# Mutating an antibody Fv against an N-acetyltransferase

The target is an N-acetyltransferase from Tissierellia bacterium, possibly a single domain of it.

Target sequence: MKIESGLDMFYIGETEEEPLAKVNYRIEYEKLYIDHVFVMPQLRGQGIAADLVEAVISYAKDKELQVVPICSYAKSYLNDRI

Starting Fv, with heavy (H:) and light (L:) chains each numbered sequentially: VH: QVQLLESGAELARPGASVKLSCKASGYTFTDYPMQWVRQRPGQGLEWIGAIIIIDDETRYSQKFKGKATLTADTSSSTASMQLSSLASEDSAVYYCARSHRGFQYWGQGTSVTVSS VL: DIQMTQSPSSLSASLGGKVTITCKANQDIENFLAWYQHKPGKGPRLLIYYASNLQSGISSRFSGSGSGRDYSFSISNLEPEDAATYYCLQFHGKSRTFGGGTKLEIK

This is the structural model for those sequences.
Amino acid sequence: MKIESGLDMFYIGETEEEPLAKVNYRIEYEKLYIDHVFVMPQLRGQGIAADLVEAVISYAKDKELQVVPICSYAKSYLNDRI
Amino acid sequence: QVQLLESGAELARPGASVKLSCKASGYTFTDYPMQWVRQRPGQGLEWIGAIIIIDDETRYSQKFKGKATLTADTSSSTASMQLSSLASEDSAVYYCARSHRGFQYWGQGTSVTVSS
Amino acid sequence: DIQMTQSPSSLSASLGGKVTITCKANQDIENFLAWYQHKPGKGPRLLIYYASNLQSGISSRFSGSGSGRDYSFSISNLEPEDAATYYCLQFHGKSRTFGGGTKLEIK
Repeated sequence: MKIESGLDMFYIGETEEEPLAKVNYRIEYEKLYIDHVFVMPQLRGQGIAADLVEAVISYAKDKELQVVPICSYAKSYLNDRI
Repeated sequence: QVQLLESGAELARPGASVKLSCKASGYTFTDYPMQWVRQRPGQGLEWIGAIIIIDDETRYSQKFKGKATLTADTSSSTASMQLSSLASEDSAVYYCARSHRGFQYWGQGTSVTVSS
Repeated sequence: DIQMTQSPSSLSASLGGKVTITCKANQDIENFLAWYQHKPGKGPRLLIYYASNLQSGISSRFSGSGSGRDYSFSISNLEPEDAATYYCLQFHGKSRTFGGGTKLEIK
């Protein structure tokens, strides 16, 4: 599945208005906040949520932003990543 | 629906301090920084500073370091700004604004008048 | 701190016309730029964010462009209610800086 860039998001799907999976973020000061991760039920269990969060982490690294997890998935993922 | 309700008008003497408040509703208070902006009569908008509530960190414009002190109370969803050592140039309208792609949501403004 | 130079400080234009206002930063702000309309007795209104994105509920007569250090804002098909003061805001990194403002009069 190809990850696309949208407005303050990365997503999988034909349009960013109706994504099959997504991660929403916000940039404030020198930080990037991961607000929400969504994966359609039929796509779960394929590592898609992790791939989306890794895309955000890569983007944050390129922009020299500190990642701050807000949603529960992102908090859990980043905690286990250490 | 995001709402920012600022405290009422303040009248102060030179050298005094005032504390302005901004009560937030309609969103998760700790998730977004709160900004403070002033406009003196006949002048443009000036950024004072911000509190990054989730990290309890502050940012100040160089002009307002030592003048403004920003705090937040998560239990009441209220951001506050204390202005110290008031002078006539501190007479202005003071706004709180929540970040989101710039400053999207603004309070109604609090008038501060400093007079002898 | 990042400095913002907004030009012009004032201008006058006719109904139905077009105006353009510029903001220049003293360093690259990576499109972290917003445009505001401010009328007396009201709080500022966000028009454009990320240099070119139109805020929800705002007329498409307003537009923004630019990148790096140089940004432009335009109002087309001017209407009487466009008389206001306009500000850019840089929101890149650790600081925020408003431009000096542009007072627009409709003649």

All structures and effects on binding described here are computed predictions, not measurements.

## H:P33F/L:S95G

What happens with a phenylalanine in CDR-H1 and a glycine in CDR-L3? The variant ranks far worse than the starting design, the current lead. H:P33 rests against the target's E28, while L:S95 has no consistent contact. No reliable complex is predicted after the change. A bulky ring may not fit beside E28, but glycine could also loosen its loop.

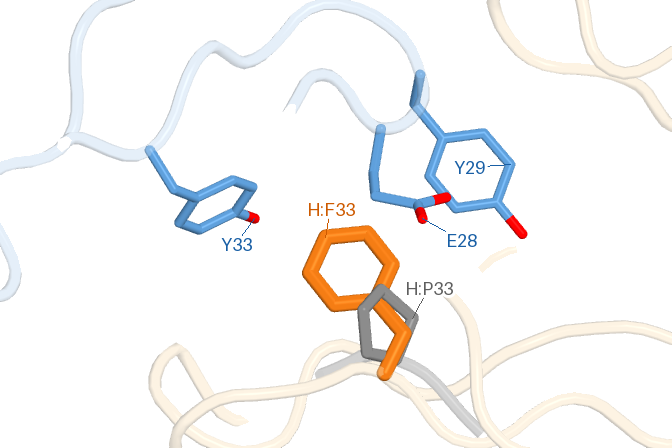
H:P33F near the target's E28, Y29 and Y33, with the old side chain gray, the new one orange and target residues blue. Here and below, any dashes link polar atoms that lie close in one sampled model; the text counts only contacts that most of the models share.

## H:A50I

How does a larger hydrophobic residue fare at this CDR-H2 position? The modelled interface deteriorates. Isoleucine touches the target's Y29, as alanine does, but H:Q35 loses its hydrogen bond to Y29 and H:W47 its packing there. H:I54 also moves from the target's Y33 to V68. Despite some new contacts, the extra bulk seems to unseat Y29.

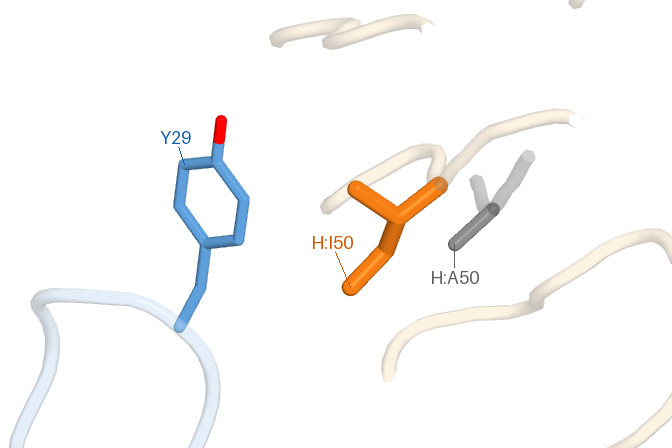
H:A50I beside the target's Y29.

## H:Y32D

Can aspartate stand in for this CDR-H1 tyrosine? The mutation is computed to be highly unfavorable. H:Y32 lies against the target's R26, and without it no dependable binding mode emerges. Although aspartate offers the opposite charge, the arginine apparently benefits more from a broad aromatic face.

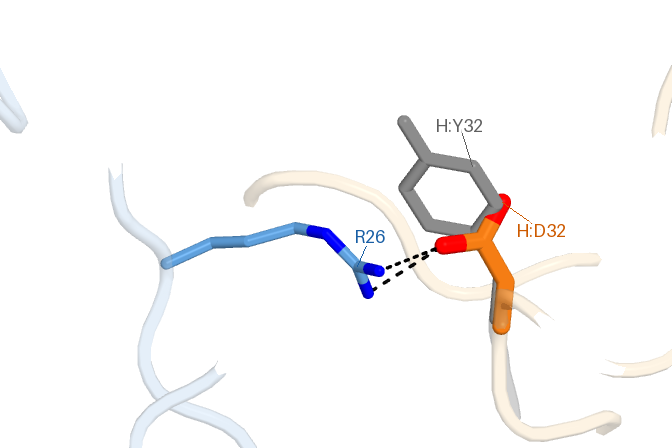
H:Y32D beside the target's R26.

## H:Q35F

What if this CDR-H1 glutamine becomes phenylalanine? Predicted affinity decreases sharply. H:Q35 hydrogen-bonds to the target's Y29, which a phenyl ring cannot do. The variant has no trustworthy placement on the target, so the cause is uncertain, but lost polarity and added bulk are both plausible.

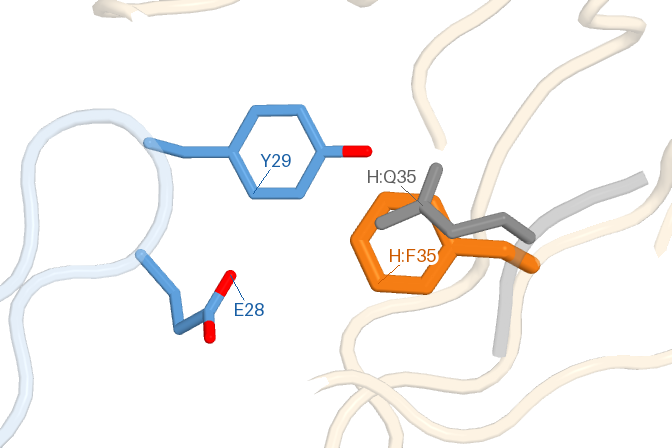
H:Q35F with the target's E28 and Y29.

## H:R59E/L:Y50L

What comes of a charge reversal in CDR-H2 and a leucine in CDR-L2? This variant is expected to be a weaker binder. In the lead, H:R59 leans on the target's Y29, near the similarly charged K31, and L:Y50 covers L7 and D8 while hydrogen-bonding to D8. The Fv now docks differently, with H:E59 against the target's I82 and L:L50 lacking a regular partner. Any relief of repulsion seems not to repay these losses.

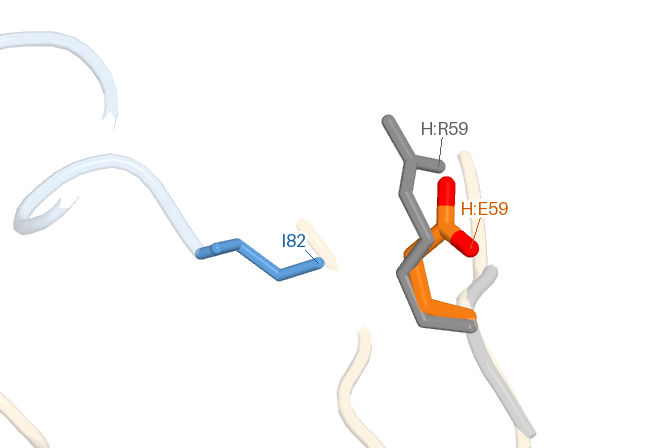
H:R59E in superimposed designs, with the target's I82.

## H:D31P

How does CDR-H1 respond to a proline here? The variant ranks worse. H:D31 forms a backbone hydrogen bond with the target's R26, whereas H:P31 has no lasting contact and the Fv sits differently. Proline restricts the backbone and lacks an amide hydrogen, so it may disturb the geometry that bond needs.

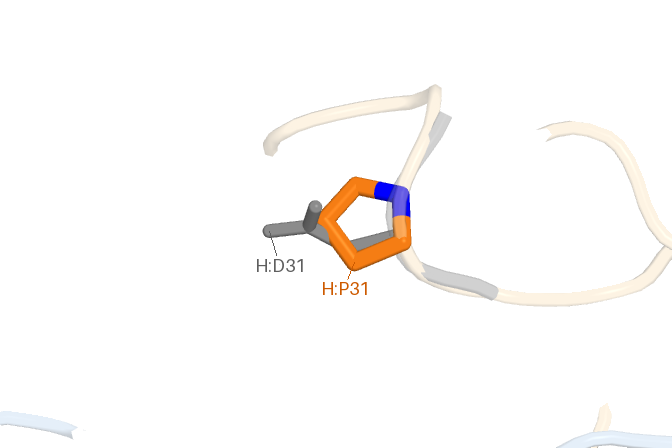
H:D31P in superimposed designs, with no target residue near enough to draw.

## H:Q35W/L:G93L

What do larger side chains in both CDR-H1 and CDR-L3 do? The modelled interface deteriorates badly, leaving no credible complex. H:Q35 supplies the hydrogen bond to the target's Y29, and L:G93 only grazes Y29 and E30. Both mutations could crowd this loop. The result echoes H:Q35F, though it cannot be assigned to tryptophan alone.

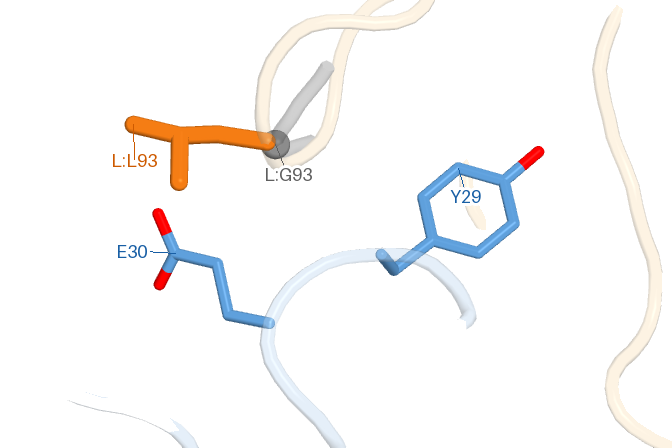
L:G93L in superimposed designs, with the target's Y29 and E30.

## L:Y50D

What is the effect of aspartate in place of this CDR-L2 tyrosine? Predicted affinity decreases steeply, and the Fv finds no convincing position. The mutation removes the ring that lies over the target's L7 and D8. It would also bring a negative charge toward D8, the tyrosine's hydrogen-bond partner.

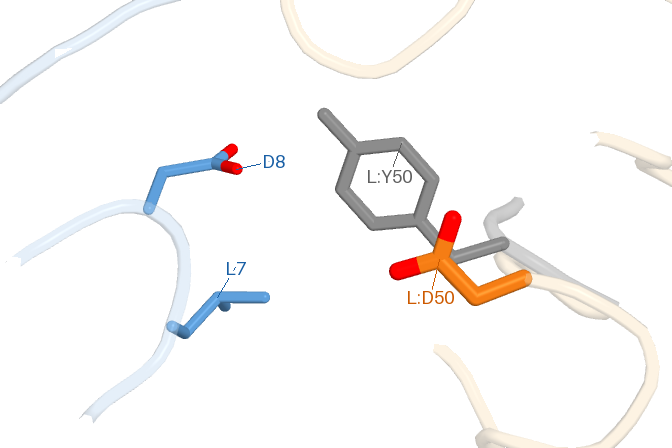
L:Y50D in superimposed designs, with the target's L7 and D8.

## L:Y50N

And with neutral asparagine at the same position? This too ranks far worse, again without a reliable complex. Charge repulsion therefore cannot be the whole explanation for L:Y50D. Asparagine can form hydrogen bonds, but probably lacks the reach and surface to engage the target's L7 and D8 together.

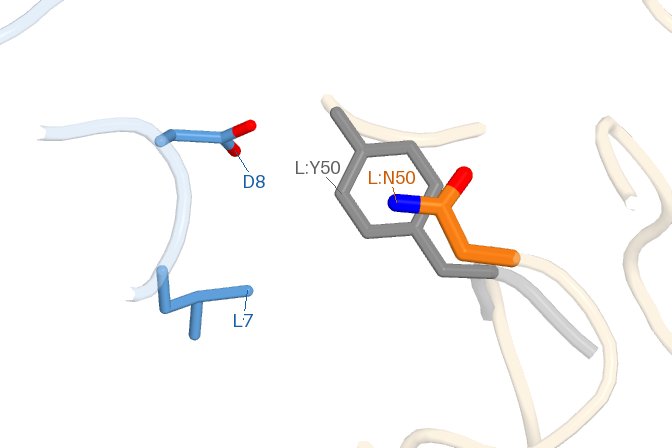
L:Y50N in superimposed designs, with the target's L7 and D8.

## H:I52V/H:H100Y

How does valine in CDR-H2 combine with tyrosine in CDR-H3? The pair is computed to be very unfavorable. H:I52 presses on the target's Y29, and H:H100 just brushes E28. Valine may leave Y29 less covered, or tyrosine may crowd E28; without a dependable structure, these possibilities cannot be separated.

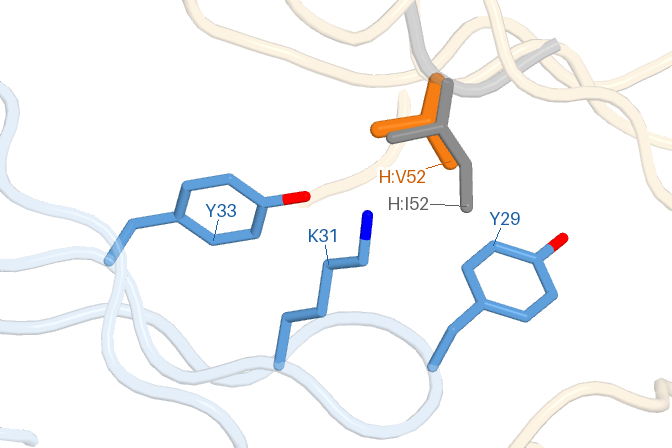
H:I52V in superimposed designs, with the target's Y29, K31 and Y33.

## H:I52K/H:D55G

What happens when CDR-H2 gains a lysine and loses an aspartate? A weaker binder is expected. H:I52's packing on the target's Y29 disappears, as does H:D55's salt bridge with K31. In a different docking arrangement, H:K52 meets the target's R81 and I82, and H:G55 has no stable contact. A more positive loop plausibly suits K31 poorly.

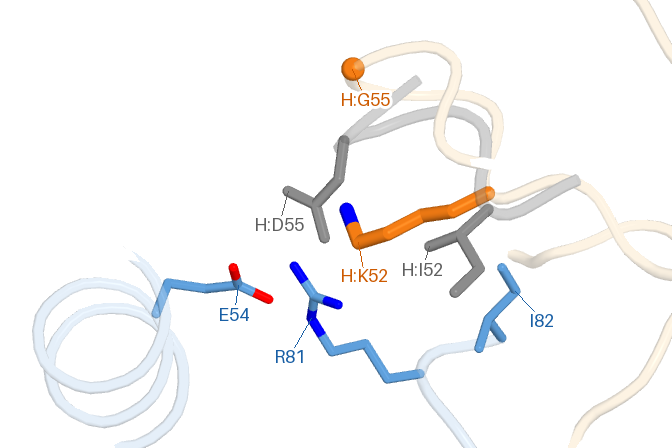
H:I52K/H:D55G in superimposed designs, with the target's E54, R81 and I82.

## H:P33N/L:Y50T

How do small polar residues perform in CDR-H1 and CDR-L2? The variant ranks much worse and has no well-defined binding mode. It replaces the proline against the target's E28 and the tyrosine against L7 and D8. Since losing that tyrosine is already costly by itself, this says little about asparagine at H:33.

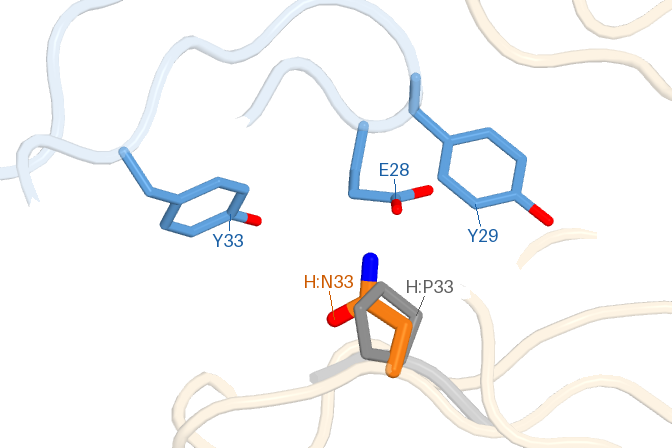
H:P33N in superimposed designs, with the target's E28, Y29 and Y33.

## H:Y32R/H:I54L

What follows from arginine in CDR-H1 and leucine in CDR-H2? Predicted affinity decreases greatly. The lead sets H:Y32 against the target's R26 and H:I54 against Y33. The variant is repositioned, with H:R32 skimming the target's D80 and H:L54 making no persistent contact. Repulsion from R26 may contribute, as may the lost ring, which H:Y32D also lacks.

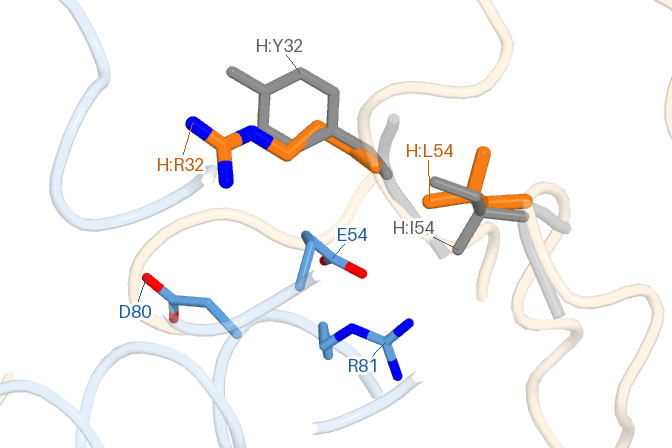
H:Y32R/H:I54L in superimposed designs, with the target's E54, D80 and R81.

## H:I54L/H:D55Q

What if that leucine is paired with a neighboring glutamine? The modelled interface deteriorates severely. The Fv shifts, H:L54 loses isoleucine's contact with the target's Y33, and H:Q55 trades the K31 salt bridge for glancing contacts with E54, K61 and R81. The missing charge is a reasonable suspect, but leucine is never tested alone.

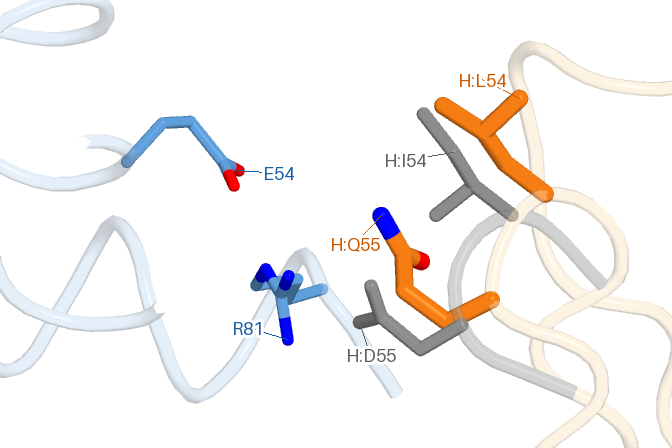
H:I54L/H:D55Q in superimposed designs, with the target's E54 and R81.

## L:F32M/L:R96W

How do methionine in CDR-L1 and tryptophan in CDR-L3 fare? The variant ranks better and becomes the current lead. L:M32 keeps phenylalanine's contact with the target's I27. L:W96 gives up arginine's salt bridge with E28 but lies against both E28 and Y29.

Elsewhere, H:D31 reaches the target's I70, H:Q35 packs against Y29 and H:I52 reaches K31, while H:P33 leaves E28 and H:I54 leaves Y33. Closer packing around Y29 may explain the gain, though neither mutation can take sole credit.

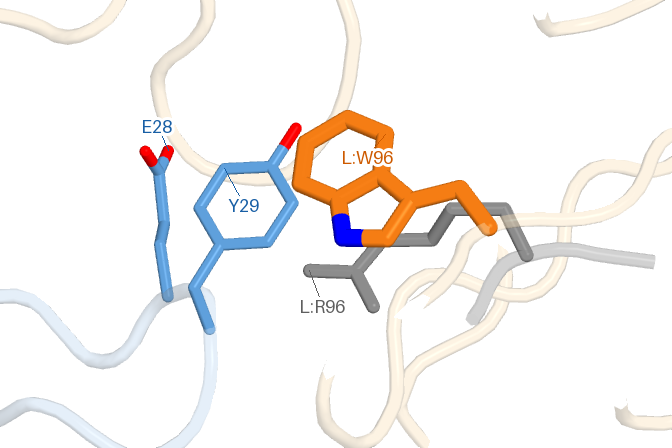
L:R96W with the target's E28 and Y29.

## H:S99P/L:K94R

What do proline in CDR-H3 and arginine in CDR-L3 bring? Predicted affinity is about unchanged, so neither is carried forward. H:S99 hydrogen-bonds to the target's E28, whereas proline only rests against it. L:R94 touches E30 much as lysine does. H:W47 gains a hydrogen bond to Y29 and L:W96 loses contact with E28, so the changes may roughly cancel.

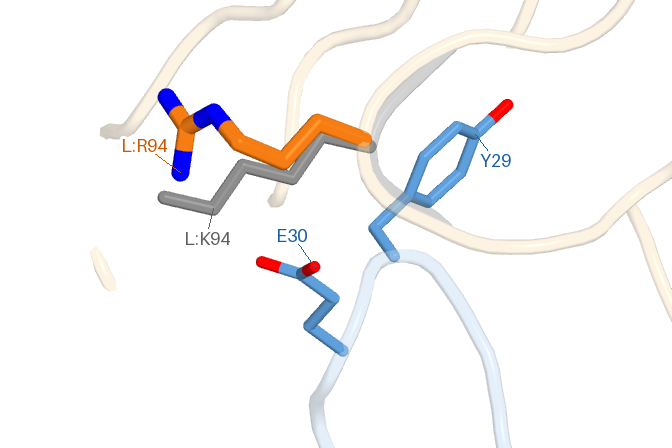
L:K94R with the target's Y29 and E30.

## H:P33V/L:W96R

What happens with valine in CDR-H1 and a return to arginine in CDR-L3? The modelled interface improves, making this the current lead, with L:M32 retained. H:P33 lies against the target's Y29 in the previous lead, while H:V33 packs on E28. L:R96 restores the E28 salt bridge and still contacts Y29.

H:R59 leaves the vicinity of the target's K31 and pairs with E30. In exchange, H:E57 comes near the like-charged E30, H:Q35 loses its packing on Y29 and L:K94 its contact with E30. Better charge pairing may account for the net gain, but valine's share is unknown.

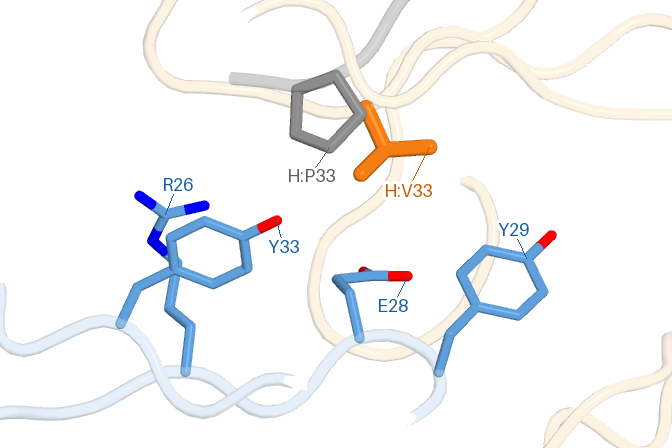
H:P33V with the target's R26, E28, Y29 and Y33.

## H:I52F

How does an aromatic ring do at this CDR-H2 position? The mutation is computed to be favorable and is kept. Phenylalanine touches the same target residues as isoleucine, Y29 and K31, so the contacts alone do not explain the gain. Its broad face may cover the tyrosine ring and lysine chain more fully, which is consistent with the poorer variants carrying valine or lysine here.

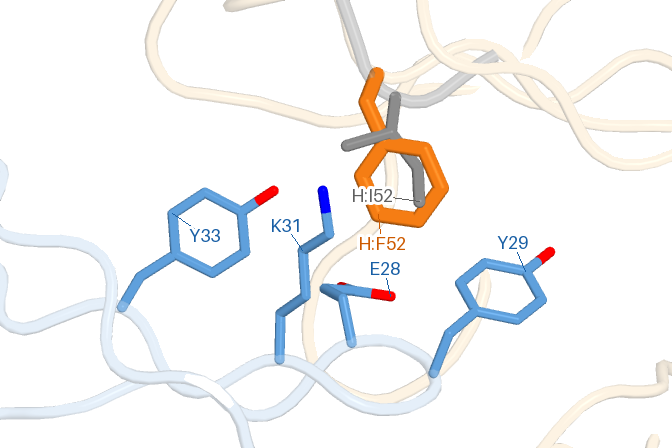
H:I52F with the target's E28, Y29, K31 and Y33.

## What this target wants from a binder

The best design overall carries H:P33V/H:I52F/L:F32M. It ranks far better than the start, and its interface is predicted with confidence.

Final sequence: VH: QVQLLESGAELARPGASVKLSCKASGYTFTDYVMQWVRQRPGQGLEWIGAIFIIDDETRYSQKFKGKATLTADTSSSTASMQLSSLASEDSAVYYCARSHRGFQYWGQGTSVTVSS VL: DIQMTQSPSSLSASLGGKVTITCKANQDIENMLAWYQHKPGKGPRLLIYYASNLQSGISSRFSGSGSGRDYSFSISNLEPEDAATYYCLQFHGKSRTFGGGTKLEIK

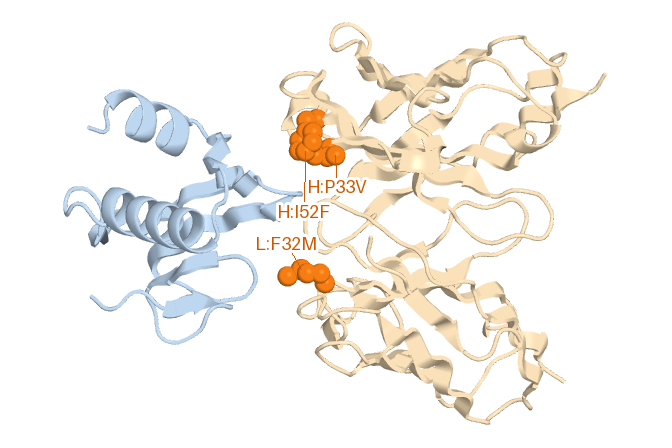
The final complex, with the target pale blue, the binder pale orange and side chains that differ from the start as orange spheres.

The predictions favor a close fit around the target's loop residue Y29: a small H:A50, a hydrogen-bonding H:Q35, and packing from H:W47 and an aromatic H:F52. Of the three retained mutations, only H:I52F is shown to help by itself, and L:M32 is not among the final design's main contacts.

Around Y29, they favor complementary charges. L:R96 pairs with the target's E28, which also receives hydrogen bonds from H:S99 and the H:H100 backbone and packing from a compact H:V33. Tryptophan at L:96 also appears in an improved variant, so that salt bridge is not indispensable. The acidic H:D55 and H:E57 pair with the target's K31, H:R59 with E30, and H:R101 with D8.

They also favor keeping two tyrosines, H:Y32 against the target's R26 and L:Y50 against L7 and D8, along with the backbone hydrogen bond from H:D31 to R26. They disfavor short polar replacements for those tyrosines, proline at H:31, and extra bulk at H:35 or H:50. Removing the charge at H:55 also looks risky, although it is tested only alongside other mutations.